# Redesigning a nanobody against the molybdopterin synthase sulfur carrier subunit

The target is the molybdopterin synthase sulfur carrier subunit from Candidatus Hadarchaeia.

Target sequence: MPKVKVKYYLTFKEITGKREEEIDLNGEGTVDELLKLLIKKYGKRFESSILDENKQLSPYIRILVNEKETDTKAKLGENDVVYILFPPSGGNEVR

Starting nanobody, numbered sequentially rather than by an antibody scheme: QVQLQESGGGLVQAGGSLRLSCAASGNTDRLYIMGWYRQAPGKEREFVAAIDIFGSTDYADSVKGRFTISRDNAKNTVYLQMNSLKPEDTAVYYCASAAGTYWGQGTQVTVSS

Co-folded model of the target and the binder:
């Protein structure tokens, strides 16, 4: 059962009240399973920040695992570090 | 593999300013969030500031309004402009990726009264 560290940035820091926390995943947890646990823990405000109207991950959300962008099907391992980014203003990267 | 190198530290009087730089080299196209951390003698390392690839910033309460983080992605460099420095800002300042995978060796900032 992997323990992962979730680090919260900007909006997600405000929703959770934390810069980071450890989450115990059951079995062979995926990013999707992590997100479901966080939605359960933090409620509608968290859900509305990451899901669209069809309850699918917003295309503007970027998930990083150990510095690398991943999708929701990626498996998480012991001590993996996860960030969730919601880019402002359409997701344009700075120069 | 990414290497981070800080520069710009030194000795400065209280009320003064310093600008730290963090140059990244190697495979840098995946540095989505970069940050500055500091460690004073006898204290745990603490978060100072972070900036993401979209330009959004976050600061520790103790430095808000005095420090400004910025990045130049064309140069793969992150900056920390430190104004109105206080003796309490004395520390080794580290540049790091926010997930903690890559760290610089640190640069000393000493603020004398």
């Amino acid at each position: 059962m992997p323990k992962v560290k979730v680090k919260y940035y900007l909006t997600f820091k405000e929703i959770t009240g934390k810069r980071e926390e450890e989450i115990d995943l059951n079995g062979e947890g995926t990013v999707d399973e992590l997100l479901k646990l966080l939605i359960k823990k933090y409620g509608k405000r968290f859900e509305s920040s990451i899901l669209d109207e069809n309850k699918q991950l917003s295309p503007y959300i970027r998930i990083l695992v150990n510095e690398k962008e991943t999708d929701t099907k990626a498996k998480l391992g012991e001590n993996d570090v996860v960030y969730i980014l919601f880019p402002p203003s359409g997701g344009n990267e700075v120069r | 593999q990414v290497q981070l190198q800080e520069s710009g530290g030194g000795l400065v009087q209280a009320g003064g300013s310093l600008r730290l730089s963090c140059a990244a080299s190697g495979n840098t196209d995946r540095l989505y969030i970069m940050g500055w951390y500091r460690q004073a003698p006898g204290k745990e390392r603490e978060f100072v500031a972070a900036i993401d690839i979209f330009g959004s910033t976050d600061y520790a309460d103790s430095v808000k309004g005095r420090f400004t983080i910025s990045r130049d992605n064309a140069k793969n460099t992150v900056y920390l402009q430190m104004n109105s420095l206080k003796p309490e800002d004395t520390a080794v300042y580290y540049c790091a990726s926010a997930a903690g995978t890559y760290w610089g060796q640190g640069t000393q900032v000493t603020v004398s009264s």

Every structure and every effect on binding described here comes from computation, not experiment.

## Round 1: Tyr102Asn

Q: Does Tyr102Asn, in CDR3, leave predicted binding better or worse than in the starting design?

A: Far worse. Tyr102 only grazes the target's Glu67, yet with asparagine there is no reliable model of the complex. So light a contact doesn't explain the loss.

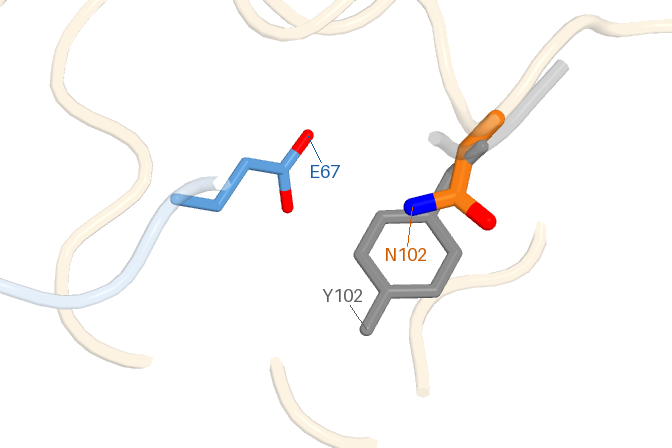
Tyr102Asn beside the target's Glu67, with the old side chain gray, the new one orange and the target blue. Each close-up shows one of several predicted models, with close polar atoms joined by dashes; some don't hold up in repeat predictions, and the text doesn't count them.

## Round 2: Thr57Val

Q: Does Thr57Val, in CDR2, weaken predicted binding?

A: No, it looks unaffected. Valine swaps a hydroxyl for a methyl, and both residues merely brush the target's Tyr9 and Leu10, so the hydroxyl seems dispensable. The starting design remains the running best.

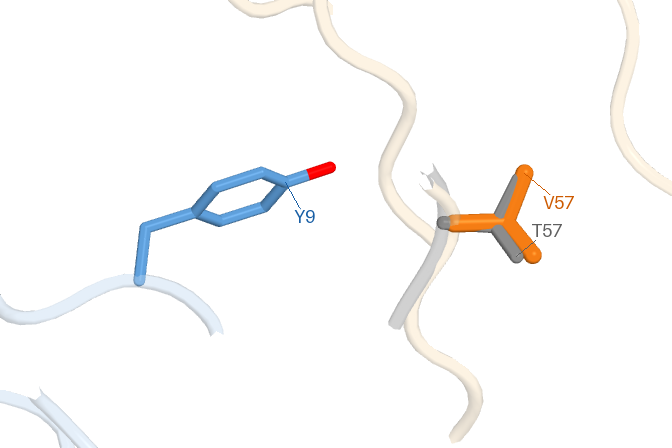
Thr57Val beside the target's Tyr9.

## Round 3: Ile33Asn

Q: Ile33Asn, in CDR1, would impair recognition of the target. True?

A: True, predicted recognition suffers badly. Ile33 rests against Tyr9, Tyr83 and Leu85 on the target's strands. Asparagine yields no dependable bound structure, probably because a polar amide suits this hydrophobic patch poorly.

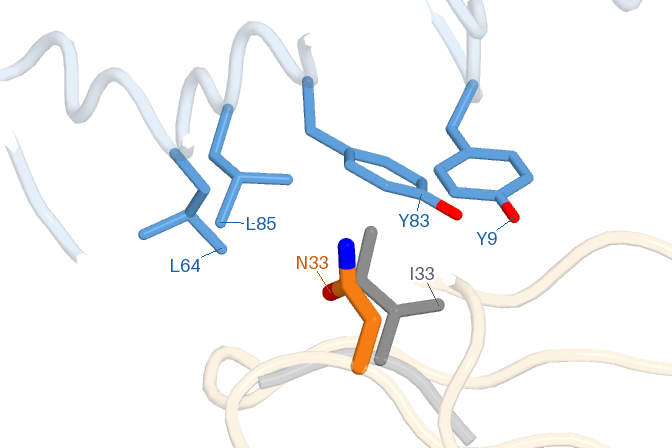
Ile33Asn with the target's Tyr9, Leu64, Tyr83 and Leu85.

## Round 4: Ser97Glu

Q: Is Ser97Glu, in CDR3, something I'd regret ordering?

A: Probably, as predicted binding gets much worse. Ser97 hydrogen-bonds to the target's Glu67, while the variant cannot be placed with confidence. Repulsion between two neighboring carboxylates is a likely cause.

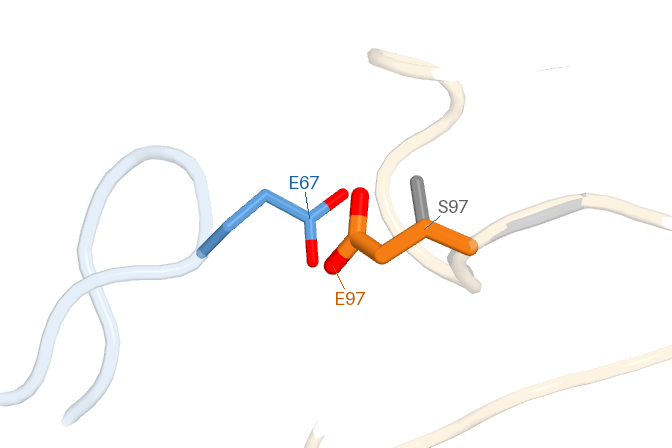
Ser97Glu, overlaid on the earlier design's pose, beside the target's Glu67.

## Round 5: Asp52Asn

Q: With Asp52Asn, in CDR2, is predicted binding better or worse than the running best's?

A: Much worse. Asp52 lies against the target's Tyr9 and hydrogen-bonds to it through its own backbone. Asparagine could in principle do both, yet the binding mode becomes uncertain. The contacts don't reveal why.

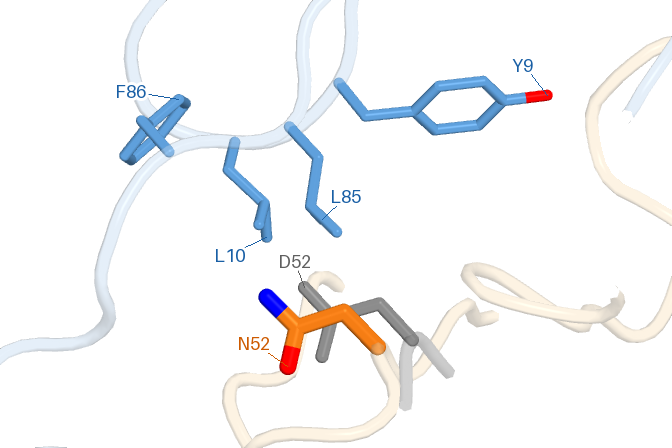
Asp52Asn with the target's Tyr9, Leu10, Leu85 and Phe86.

## Round 6: Ala98Glu

Q: Does Ala98Glu, in CDR3, weaken predicted binding?

A: Yes, it does. Ala98 touches the target's Tyr83, and its backbone hydrogen-bonds to that residue and Lys7. Glutamate gives no convincing complex, perhaps because a long side chain fits poorly where the backbone approaches so closely.

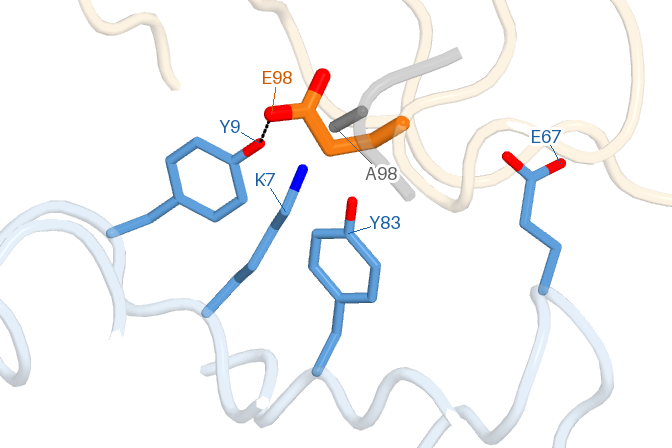
Ala98Glu with the target's Lys7, Tyr9, Glu67 and Tyr83.

## Round 7: Ala98Gly

Q: Ala98Gly would impair recognition of the target. True?

A: Not true; predicted recognition improves greatly. Glycine gives up alanine's contacts with the target's Tyr83, and its backbone now hydrogen-bonds to the target's Tyr9 as well as Lys7. Shedding the methyl may give CDR3 the room or flexibility to settle against these strands. This design becomes the running best.

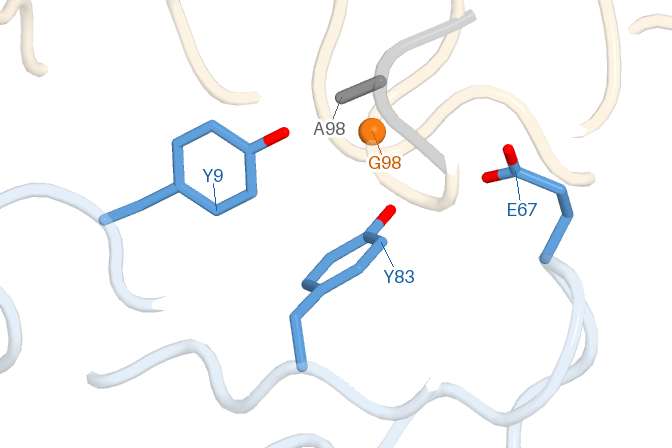
Ala98Gly with the target's Tyr9, Glu67 and Tyr83.

## Round 8: Ala99Leu

Q: Would I regret ordering Ala99Leu, next along CDR3?

A: Probably, since computed binding drops sharply. Like alanine, leucine touches the target's Asn66, Glu67, Val81 and Tyr83. But binder residues 99, 100 and 101 lose their backbone hydrogen bonds to Glu67, and the binder's Tyr32 no longer presses against the target's Glu69. The extra bulk seems to push the loop out of position.

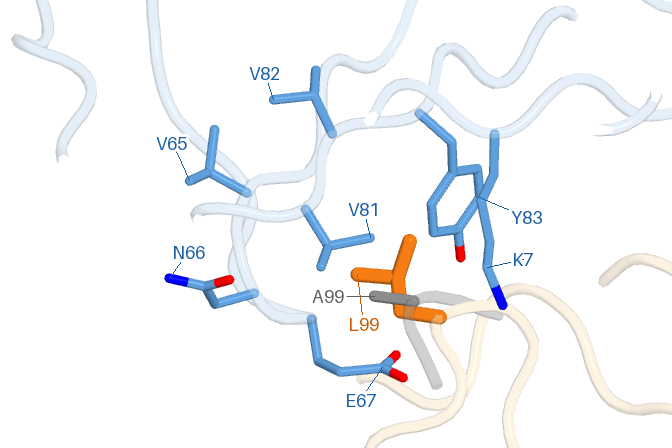
Ala99Leu among target residues including Asn66, Glu67, Val81 and Tyr83.

## Round 9: Ile33Arg

Q: Does Ile33Arg make modelled binding better or worse?

A: Far worse. Isoleucine's fit against the target's Tyr9, Tyr83 and Leu85 gives way to an uncertain complex. Arginine is probably too long and too polar for that patch.

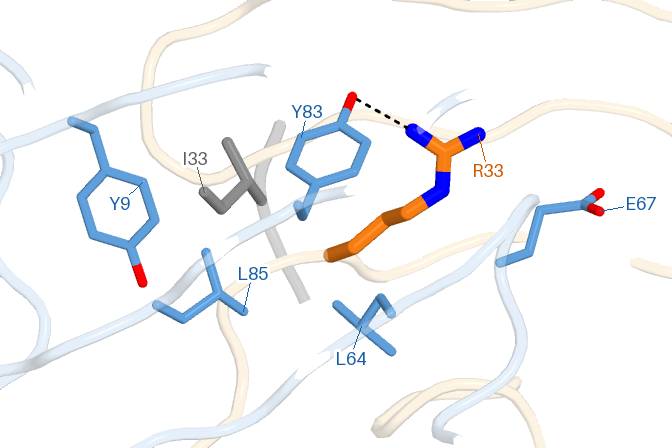
Ile33Arg with the target's Tyr9, Leu64, Glu67, Tyr83 and Leu85.

## Round 10: Gly98Leu

Q: Does Gly98Leu weaken predicted binding?

A: Yes, greatly. Leucine reverts to alanine's pattern, touching the target's Tyr83 and hydrogen-bonding through its backbone to Lys7 and Tyr83 instead of Lys7 and Tyr9. The binder's Asp58 gains contact with the target's Tyr9, but its Tyr32, Arg71 and Ala99 lose packing against the target's Glu69, Val94 and Asn66, respectively. Bulk here appears to shift the wider interface.

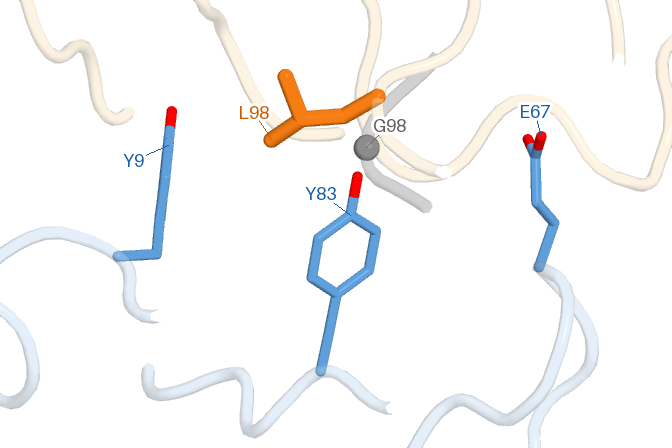
Gly98Leu with the target's Tyr9, Glu67 and Tyr83.

## Round 11: Asp52Trp

Q: Asp52Trp would impair recognition of the target. True?

A: True, and the predicted loss is large. In the running best, Asp52 nestles against the target's Leu10 and Leu85. Tryptophan might seem a natural partner for leucines, but it produces no trustworthy complex. Since asparagine also fares badly, aspartate's charge may matter.

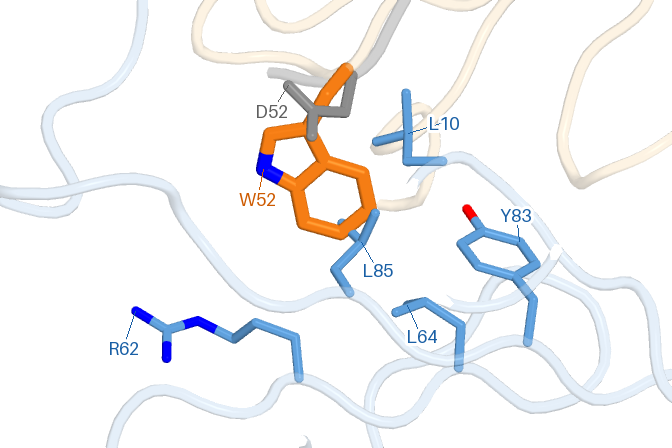
Asp52Trp, overlaid on the earlier design's pose, with the target's Leu10, Arg62, Leu64, Tyr83 and Leu85.

## Round 12: Asp58Glu

Q: Is Asp58Glu, in CDR2, an order I'd regret?

A: No, it improves predicted binding. Glutamate keeps the salt bridge to the target's Arg19 and also reaches the target's Leu10, packing against it and hydrogen-bonding to its backbone. That extra reach plausibly outweighs the lost packing between the binder's Tyr32 and the target's Glu69. The change joins Gly98 in the running best.

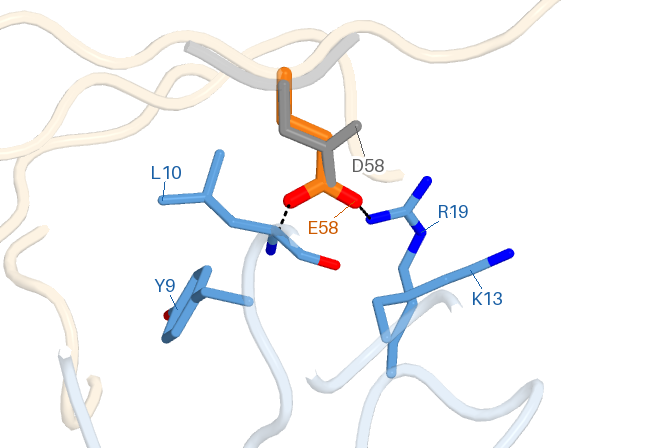
Asp58Glu with the target's Tyr9, Leu10, Lys13 and Arg19.

## Round 13: Ser56Leu

Q: Does Ser56Leu, in CDR2, leave binding better or worse than the running best's?

A: Neither; predicted binding is about equal. Either residue leans on the target's Leu10. The binder's Asp52 also gains contact there, and its Arg30 trades contact with the target's Glu67 for a salt bridge to Glu93. With no net benefit, serine stays.

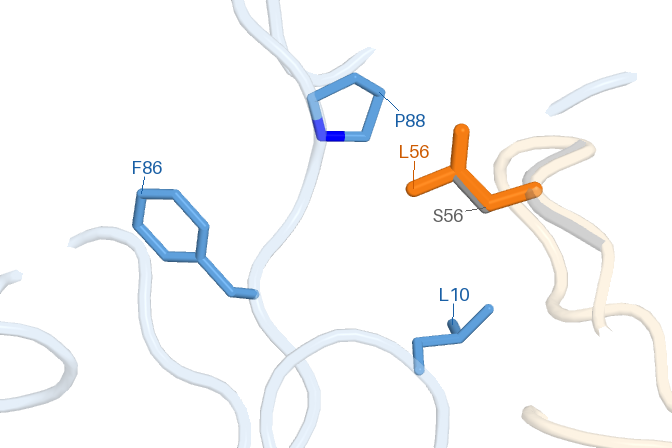
Ser56Leu with the target's Leu10, Phe86 and Pro88.

## Round 14: Gly98Arg

Q: Does Gly98Arg weaken computed binding?

A: Yes, severely. Glycine's backbone hydrogen-bonds to the target's Lys7 and Tyr9, whereas the arginine variant finds no clear binding mode. Crowding is the likely problem, and a positive charge near Lys7 may add to it.

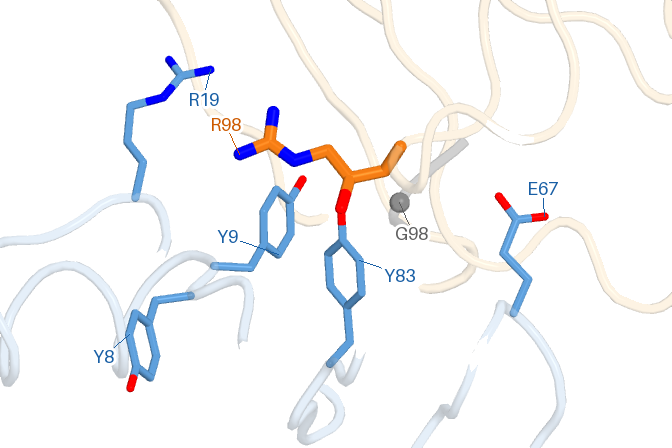
Gly98Arg with the target's Tyr8, Tyr9, Arg19, Glu67 and Tyr83.

## Round 15: Gly98Asp

Q: Gly98Asp would impair recognition of the target. True?

A: True, predicted recognition is far poorer. Glycine's hydrogen bonds to the target's Lys7 and Tyr9 give way to an unreliable model. With acidic, basic and hydrophobic replacements all losing, space or backbone flexibility probably matters more here than charge.

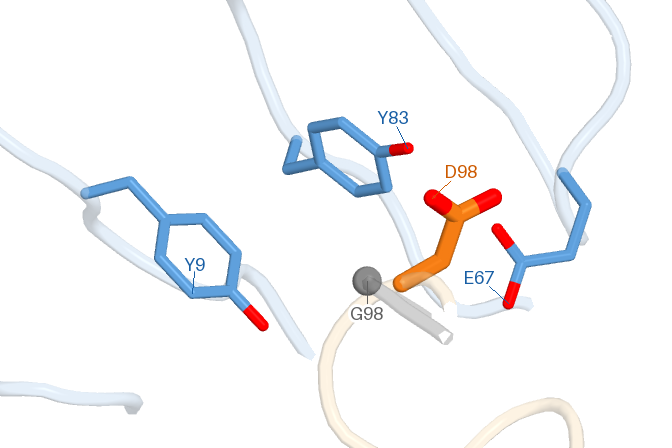
Gly98Asp, overlaid on the earlier design's pose, with the target's Tyr9, Glu67 and Tyr83.

## Round 16: Ile33Arg

Q: With Glu58 now in the binder, would I regret ordering Ile33Arg?

A: Probably; predicted binding is again much worse. Ile33 covers the target's Tyr9, Tyr83 and Leu85, and its backbone hydrogen-bonds to Tyr83. The arginine variant still cannot be placed reliably, suggesting that a gain in CDR2 doesn't offset a mismatch here.

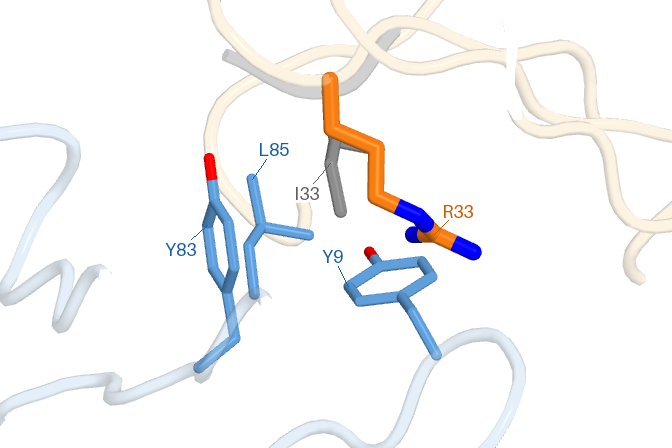
Ile33Arg, overlaid on the earlier design's pose, with the target's Tyr9, Tyr83 and Leu85.

## Round 17: Phe54Leu

Q: Is predicted binding better or worse with Phe54Leu, in CDR2?

A: Far worse. Phe54 spreads across the target's Leu85 and loop residues Pro87, Pro88, Gly91, Asn92 and Glu93. Leucine leaves the complex in doubt. Aromatic rings often stack well on proline, so a broad, flat face may count for more than hydrophobicity alone.

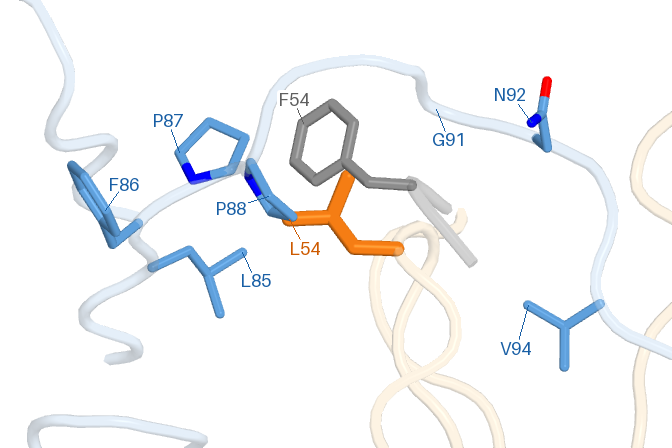
Phe54Leu among target residues including Leu85, Pro87, Pro88, Gly91 and Asn92.

## Round 18: Ile33Val

Q: Does Ile33Val weaken predicted binding?

A: No, it strengthens it. Valine keeps the packing against the target's Tyr9, Tyr83 and Leu85, along with the backbone hydrogen bond to Tyr83. The binder's Tyr32 regains packing against the target's Glu69, and its Arg30 leaves the target's Glu67 for a salt bridge with Glu93, though its Phe54 loses touch with the target's Asn92. A smaller branched hydrophobe may let CDR1 seat more comfortably. The change is kept.

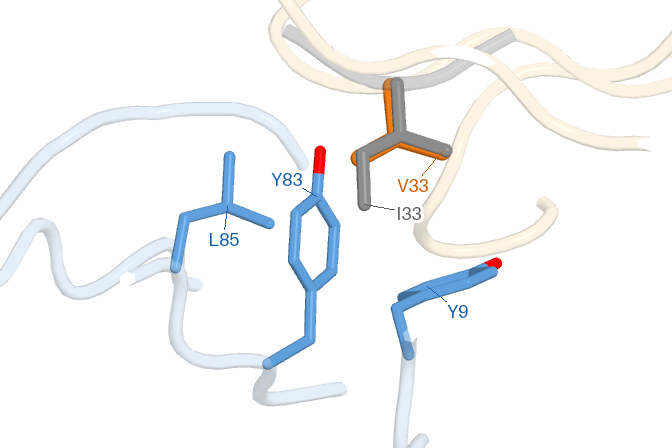
Ile33Val with the target's Tyr9, Tyr83 and Leu85.

## The resulting design

The best design overall combines Ile33Val, Asp58Glu and Ala98Gly. It is predicted to bind far better than the starting nanobody, and its interface is modelled with confidence.

Final sequence: QVQLQESGGGLVQAGGSLRLSCAASGNTDRLYVMGWYRQAPGKEREFVAAIDIFGSTEYADSVKGRFTISRDNAKNTVYLQMNSLKPEDTAVYYCASGAGTYWGQGTQVTVSS

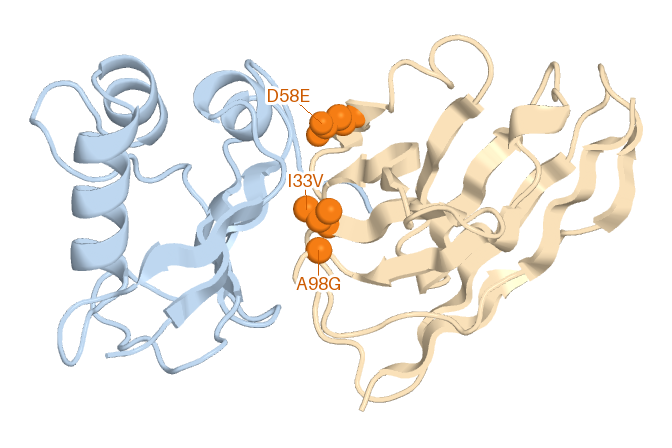
The final complex, with the target pale blue, the binder pale orange and side chains that differ from the start as orange spheres.

## What this target wants from a binder

The predictions favor a compact hydrophobic residue at binder position 33, valine over isoleucine, against the target's Tyr9, Tyr83 and Leu85. Beside it, the binder's Tyr32 covers the target's Leu64 and hydrogen-bonds to Glu69.

In CDR3, they favor small residues that let the backbone do the bonding: Gly98 for the target's Lys7 and Tyr9, and Ala99, Gly100 and Thr101 for its Glu67. The binder's Ser97 adds a hydroxyl for that same glutamate.

In CDR2, they favor aspartate at 52, phenylalanine at 54 against the target's prolines, and glutamate at 58 to reach both the target's Arg19 and Leu10. The binder's Ile53 and Asn73 pair with the target's backbone at Val94 and Arg95, though neither is varied here. Positions 56 and 57 each tolerate the one hydrophobic swap tried.

The predictions argue against polar or charged residues at 33, an acid at 97, any side chain at 98 and extra bulk at 99. They also caution against replacing Asp52, Phe54 or Tyr102, even when the swap looks conservative or the contact looks slight.